Reading the interface between a nanobody and CheD

The target is CheD, a probable bacterial chemoreceptor glutamine deamidase. Its site for this 122-residue nanobody consists of two helical stretches and the loops that follow them.

Target sequence: MSDLILGIGEYGVSKTPGSMVKTYALGSCVAVTMYEPNLKIAGMVHVALPESKLNTAKGEQCPGYFADLGVPLLFKEMVRLGCHARGRGLVVKMLGGAAVMAGNDTFNIGKRNILAVKKILWKLGMGPVAEDVGANYSRTVSLHVDTGLVNVSCPGRGQWQI

Starting nanobody: DVQLVESGGGLVQAGGSLRLSCAASGFTFSDYPTYWGRQAPGKGREWVSPVLGDGSNTAYASSVKGRFTISRDNAKNTLYLQMNNLKPEDTALYYCARDDFDVETDEFYSYWGQGTQVTVSS

Predicted structure:
């Protein structure tokens, strides 16, 4: 089994039967999953910040770090592998964007990431069919290539599916 | 060619209502997300409310939430904006728009209507 493990700012796509696409410990970051159920193509991006314009050098080095670059690039890779060019039939979910705790979060990064991801998805003609966003806990996310089911786990809270 | 033609603007007293329409032609309307935007005098464009091609996933700018309602009628190729409890700060040119993403060039394209003027008097 060769699962695809994505770190912060990474995106990727897998067609490997029996495998998962996984990312760990989302705080204010947002994972976007895209799944094509007929071809069994599973993709994910781990977004850290909403807009690349504040750090163009980082956007060039690591475009998946930003919602405005990473979400379209993930979609383009899905289309390259045979998904519909307008995203018809793609199952999209989003997870993460928790409030960074310990006090006031004056930058509201989690909320800003959630909104930026939603805006970019709308511009692509898509919306999430399921969300597990916000709140104040971390999320580890696994997208199952065979089924498109997304497992979420959090220490001390157990695990669940969306 | 893609055309988006807005109507329904006008002069209205504060607290009043208007319903804007956007007639779409030159593309398969139901395949595309569309949205309303506005531009007040001396200000940049402001995104107001989008809706996906199937009518789902509506959202609203905080300045209009609870007062404006977006809808679409795909059989009539028409996007609507119901505006209630209008305020002077809602005075703007209102336009509808369609975005598209070209996967080969990695570019977003926007198509805009010419807009319809809404003026809210106090």
């Amino acid at each position: 089994m060769s699962d695809l493990i994505l770190g912060i700012g990474e995106y990727g796509v897998s067609k490997t039967p029996g495998s998962m696409v996984k990312t760990y410990a989302l705080g204010s970051c947002v994972a976007v999953t895209m799944y094509e159920p007929n071809l069994k193509i599973a993709g994910m991006v781990h977004v850290a910040l909403p807009e690349s314009k504040l750090n163009t050098a980082k956007g060039e080095q690591c475009p998946g770090y930003f919602a405005d670059l990473g979400v379209p690039l993930l979609f383009k890779e899905m289309v390259r592998l045979g998904c519909h060019a307008r995203g018809r039939g793609l199952v999209v979910k989003m997870l993460g964007g928790a409030a960074v705790m310990a006090g006031n979060d004056t930058f509201n990064i989690g909320k800003r990431n959630i909104l930026a991801v939603k805006k970019i998805l709308w511009k692509l003609g898509m919306g999430p069919v399921a969300e597990d966003v916000g709140a104040n806990y971390s999320r580890t996310v696994s997208l199952h290539v065979d089924t498109g089911l997304v497992n979420v786990s959090c220490p001390g809270r157990g695990q669940w599916q969306i | 060619d893609v055309q988006l033609v807005e109507s329904g603007g006008g002069l209205v007293q504060a607290g009043g209502s208007l319903r804007l329409s956007c007639a779409a032609s030159g593309f398969t309307f139901s395949d595309y997300p569309t949205y309303w935007g506005r531009q007040a005098p001396g200000k940049g464009r402001e995104w107001v409310s989008p809706v996906l091609g199937d009518g789902s996933n509506t959202a609203y700018a905080s300045s209009v939430k609870g007062r404006f309602t977006i809808s679409r009628d795909n059989a009539k190729n028409t996007l609507y904006l119901q505006m209630n409890n209008l305020k002077p700060e809602d005075t703007a040119l209102y336009y509808c728009a369609r975005d598209d993403f070209d996967v080969e060039t990695d570019e977003f394209y926007s198509y805009w209507g010419q807009g319809t003027q809404v003026t809210v008097s106090s």

Every structure and outcome here is a computed estimate, presumably reasonable but never measured. Numbering runs sequentially along each chain, not by an antibody scheme.

The target's helices present P72, F75, K76, V79, W122, K123 and L124, while its loops supply R86, R88 and G125 to P128. All three of the nanobody's binding loops, CDR1 to CDR3, reach this surface.

1. Binder P33, in CDR1, rests against target G125. Does P33->W give stronger binding than the starting design? Prediction: No, binding weakens. The mutant cannot be placed reliably, but a bulky indole plausibly lacks room so near the target's backbone.

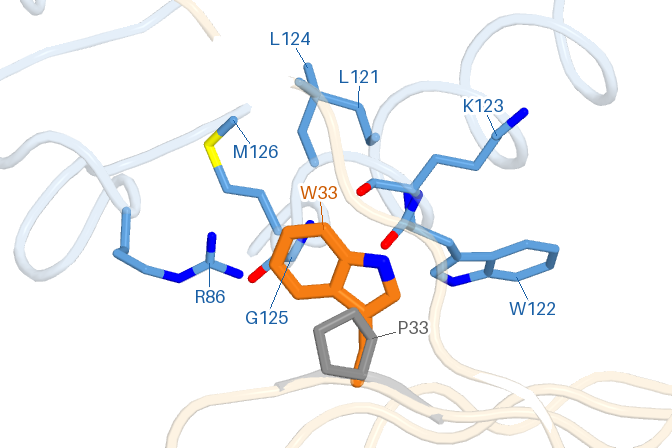
P33->W laid onto the earlier pose near target G125, with the old side chain gray, the new one orange and target residues blue. The close-ups each come from a single predicted structure, whose polar contacts are dashed; the description keeps to bonds found in a majority of the models.

2. Binder Y32, also in CDR1, lies against target R86. If Y32->I is made, does binding suffer? Prediction: Yes, it suffers. No dependable pose emerges; isoleucine may be a poor substitute for the flat ring that tyrosine offers arginine.

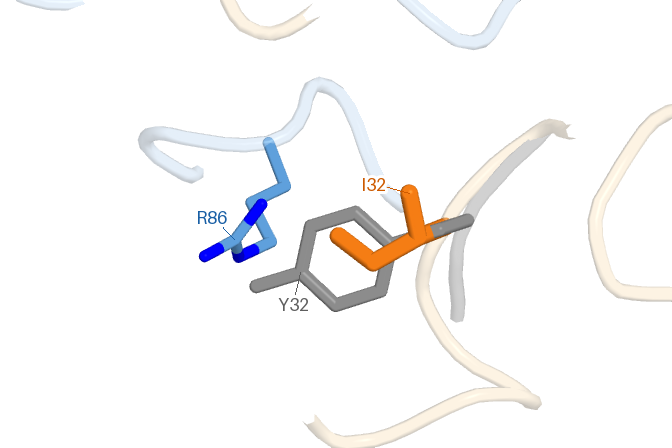
Y32->I beside target R86.

3. Binder L52, in CDR2, touches target W122, G125 and M126. True or false: L52->F boosts affinity? Prediction: False; affinity goes down. The new contacts are uncertain, though a rigid ring may fit this spot less easily than an aliphatic chain.

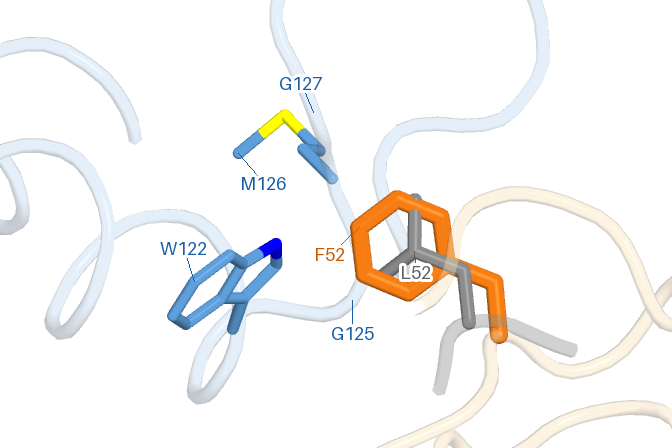
L52->F among target W122, G125 and M126.

4. Binder D99, in CDR3, sits against target K123. Is D99->R a mutation you would regret ordering? Prediction: Probably; binding gets worse. There is no trustworthy pose, but replacing a negative charge with a positive one beside lysine likely brings repulsion.

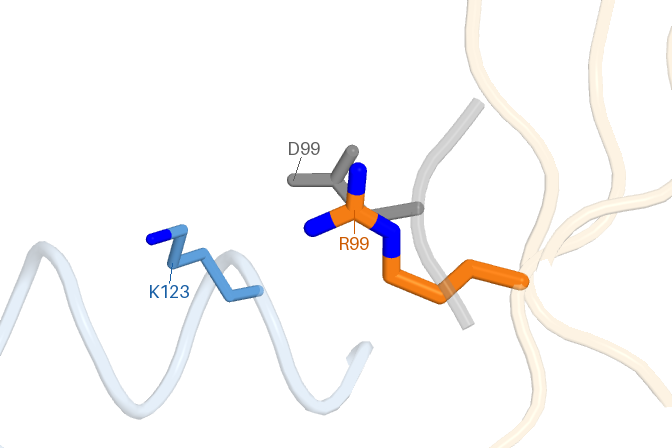
D99->R beside target K123.

5. Binder N57, in CDR2, makes a backbone hydrogen bond with target W122, and binder F108, in CDR3, covers target P72, K123 and L124. Is N57->R/F108->I beneficial, detrimental or neutral? Prediction: Detrimental. With both changed and no reliable pose, neither mutation can be blamed alone.

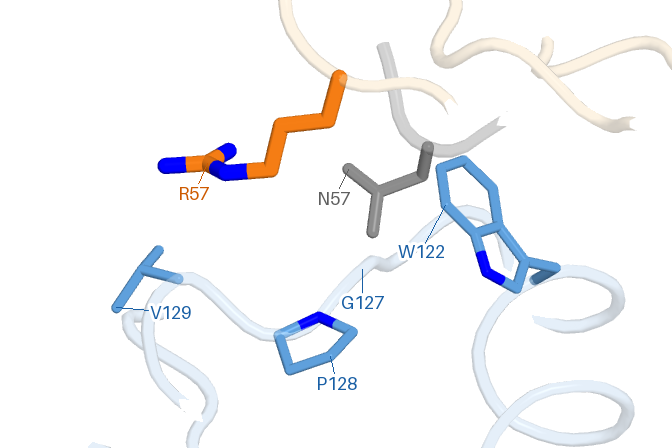
N57->R near target W122, G127 and P128.

6. The starting design is still the best design so far, with its P33 against target G125. Does it bind better or worse after P33->A? Prediction: Far better, and the mutation is kept. Alanine retains the G125 contact. Binder N57 gains a hydrogen bond to the backbone of target P128, while binder L52 leaves target W122. A small residue free of proline's backbone constraint may let the neighbouring loops settle differently, without the crowding suspected for tryptophan.

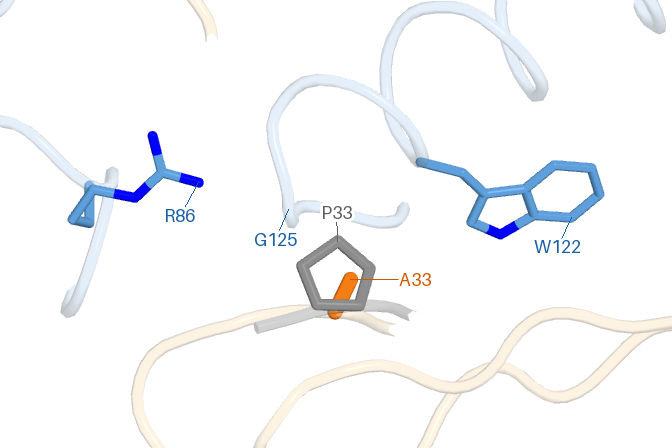
P33->A with target R86, W122 and G125.

7. Binder D106, in CDR3, forms a salt bridge with target K76. Does D106->A bring stronger binding than the best design so far? Prediction: Yes, binding strengthens, so this mutation also carries forward. A106 only grazes target L73, but binder E104 gains a backbone hydrogen bond to K76, and binder V103 settles against target V79. An exposed salt bridge often contributes little, and giving this one up may allow a better loop arrangement.

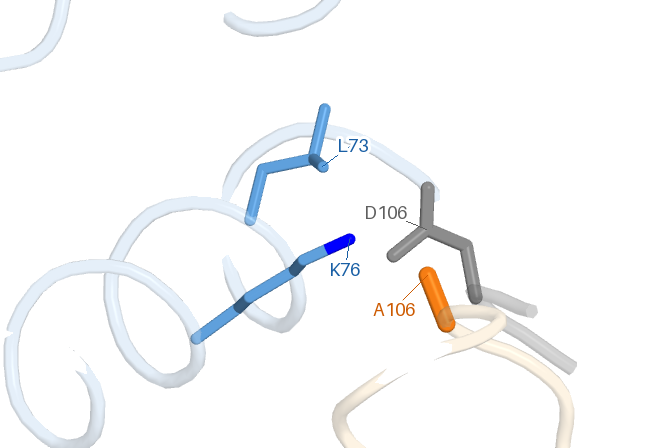
D106->A near target L73 and K76.

8. Binder Y32 leans on target R86, and binder F101, in CDR3, nestles among target P72, F75 and L124. Would binding suffer with Y32->R/F101->T? Prediction: Yes, severely. The mutant has no credible pose. Arginine could repel R86, and threonine could leave the hydrophobic patch poorly covered, but their effects cannot be separated.

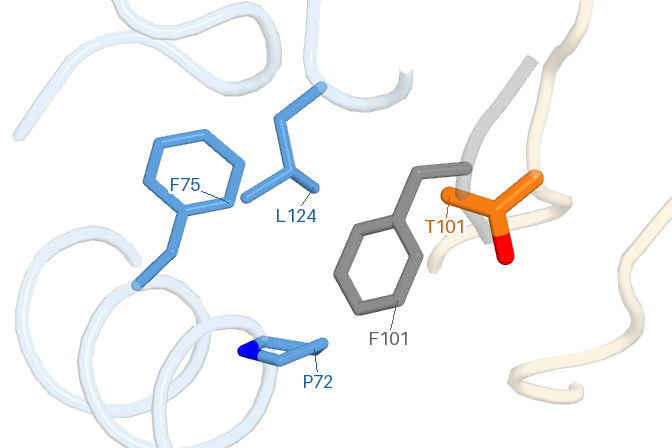
F101->T laid onto the earlier pose, with target P72, F75 and L124.

9. Binder F108 contacts target P72, K123 and L124. True or false: F108->Y raises affinity? Prediction: False; affinity falls sharply. Tyrosine keeps only the K123 contact, and binder D99 loses the salt bridge it has by now with that lysine. The added hydroxyl probably suits this largely nonpolar spot badly and displaces the ring.

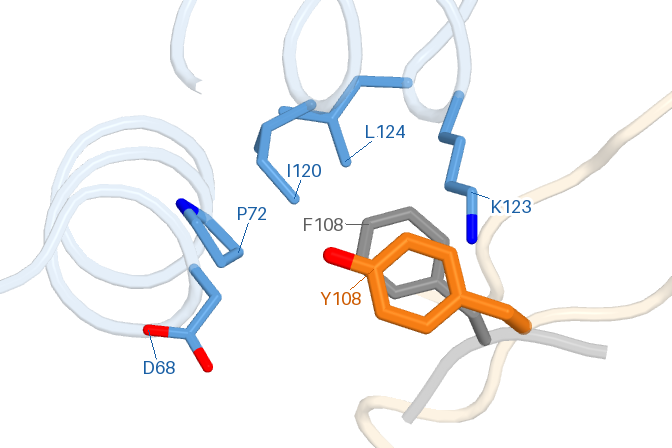
F108->Y among target P72, I120, K123 and L124.

10. Binder N57 now just brushes target W122, G127 and P128, while binder V103 touches target V79 and makes a backbone hydrogen bond with target K76. Would you regret ordering N57->W/V103->W? Prediction: Probably, as binding worsens. W57 meets target K118 and W122, and W103 meets target V79 and R80. Binder Y35 takes up contact with W122 as binder A59 loses it. The two large rings may shift the nanobody, so new contacts need not mean a better fit.

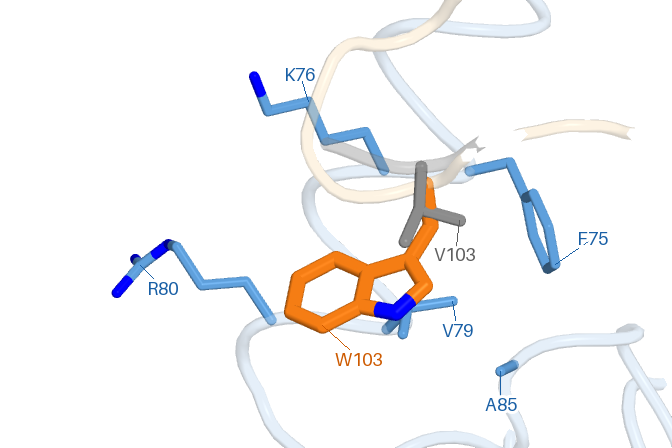
V103->W near target K76, V79 and R80.

11. Binder L52 rests on target G125 and M126, and binder N57 skims target W122, G127 and P128. Which label fits L52->K/N57->Y: beneficial, detrimental or neutral? Prediction: Strongly detrimental. K52 lies against W122 instead, and Y57 presses on W122, G127 and P128. These contacts do not explain so large a loss.

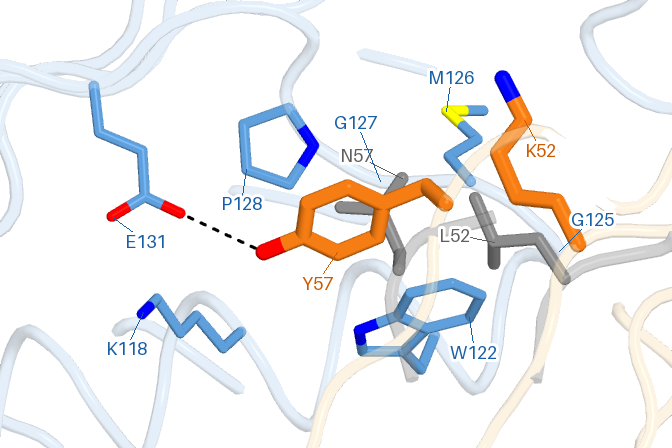
L52->K/N57->Y with target W122 and G125 to P128.

12. Binder E104 makes a backbone hydrogen bond with target K76. Is binding better or worse after E104->Q? Prediction: Neither; it should be similar, and E104 stays. Glutamine preserves the bond, which suggests that the side chain's charge matters little here.

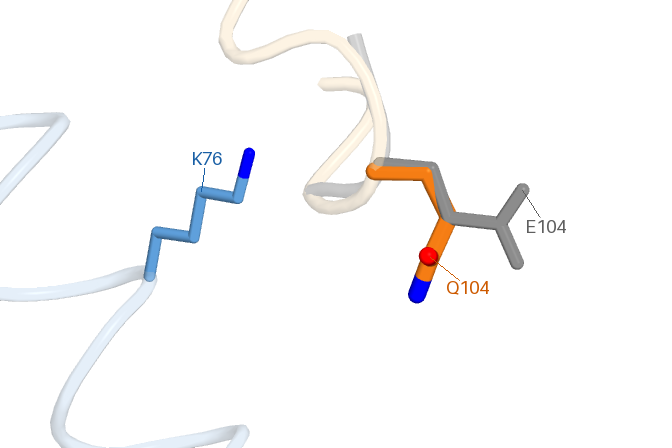
E104->Q beside target K76.

13. Binder D31, in CDR1, lies against target R86 and forms salt bridges with it and R88, while binder N57 lightly touches target W122, G127 and P128. Does D31->E/N57->Q bind more strongly than the best design so far? Prediction: Yes, it does, and both mutations are kept. E31 retains both salt bridges, and Q57 rests on G127 and hydrogen bonds to the backbone of P128. Each side chain grows by one carbon with its chemistry intact, so better reach is a plausible cause, though neither mutation earns the credit alone.

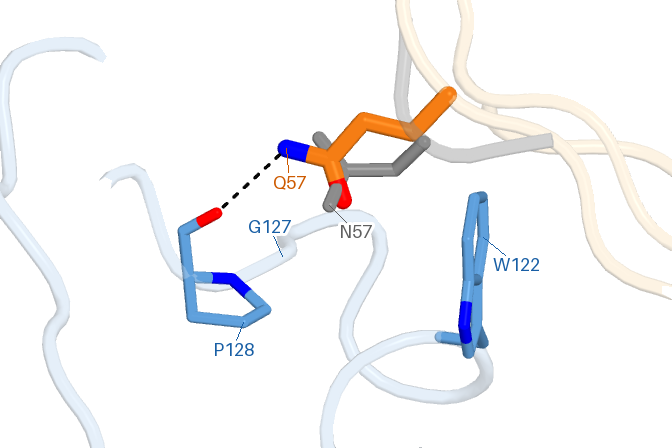
N57->Q with target W122, G127 and P128.

14. Binder L52 now contacts target M126. If L52->K is made alone, does binding suffer? Prediction: No, it holds steady, and L52 is retained. K52 lies along target W122, and binder A33 regains contact with target G125. Lysine's flexible carbon chain may stand in for leucine. This hints that the loss with L52->K/N57->Y comes from the tyrosine or the pairing, although the surrounding design differs.

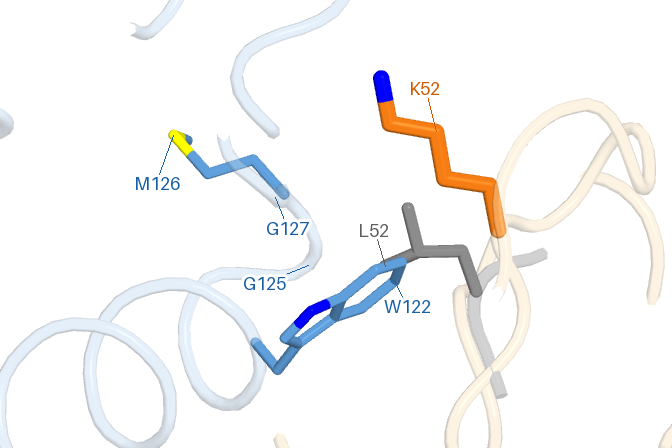
L52->K near target W122, G125 and M126.

15. Binder V103 sits against target V79. True or false: V103->K increases affinity? Prediction: False; affinity stays level, so V103 remains. Lysine keeps the V79 contact, presumably through its carbon chain, and binder F108 picks up target I120 without evident benefit.

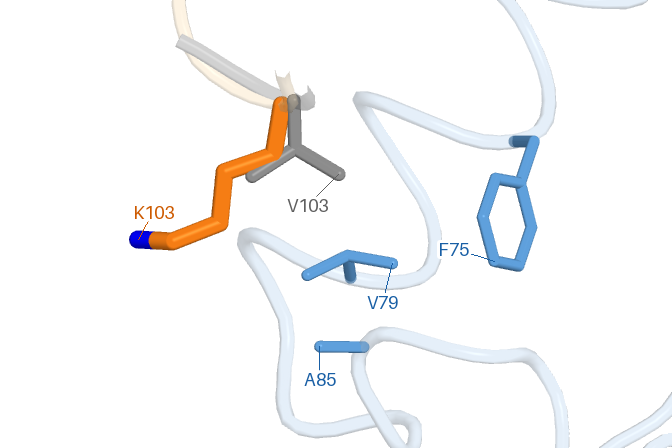
V103->K near target F75, V79 and A85.

The best design overall carries D31->E/P33->A/N57->Q/D106->A. It is predicted to bind far better than the start, with moderate confidence in the modelled interface.

Final nanobody: DVQLVESGGGLVQAGGSLRLSCAASGFTFSEYATYWGRQAPGKGREWVSPVLGDGSQTAYASSVKGRFTISRDNAKNTLYLQMNNLKPEDTALYYCARDDFDVETAEFYSYWGQGTQVTVSS

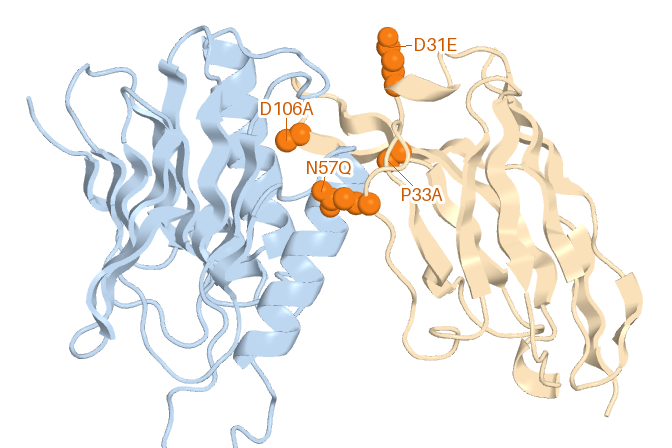
The final complex, with the target pale blue, the binder pale orange and side chains that differ from the start as orange spheres.

The predictions favor a binder that covers the target's hydrophobic helical patch and answers nearby positive charges with acids. Binder F101 and F108 together cover target P72, F75 and L124, while binder W47, P50 and A59, never varied here, surround target W122. Binder D99 pairs with target K123, and binder E31 with target R86 and R88, alongside the ring of binder Y32. Alanine is favored at binder positions 33 and 106, and glutamine at 57, tested together with E31, reaches the target's backbone. The binder appears to tolerate lysine at 52 or 103 and glutamine at 104.

On the binder, the predictions argue against tryptophan at 33, phenylalanine at 52, losing the ring at 32, a positive charge at 99 and even an added hydroxyl at 108. Large aromatics at 57 or 103 and threonine at 101 also look risky, though they appear only in paired mutations.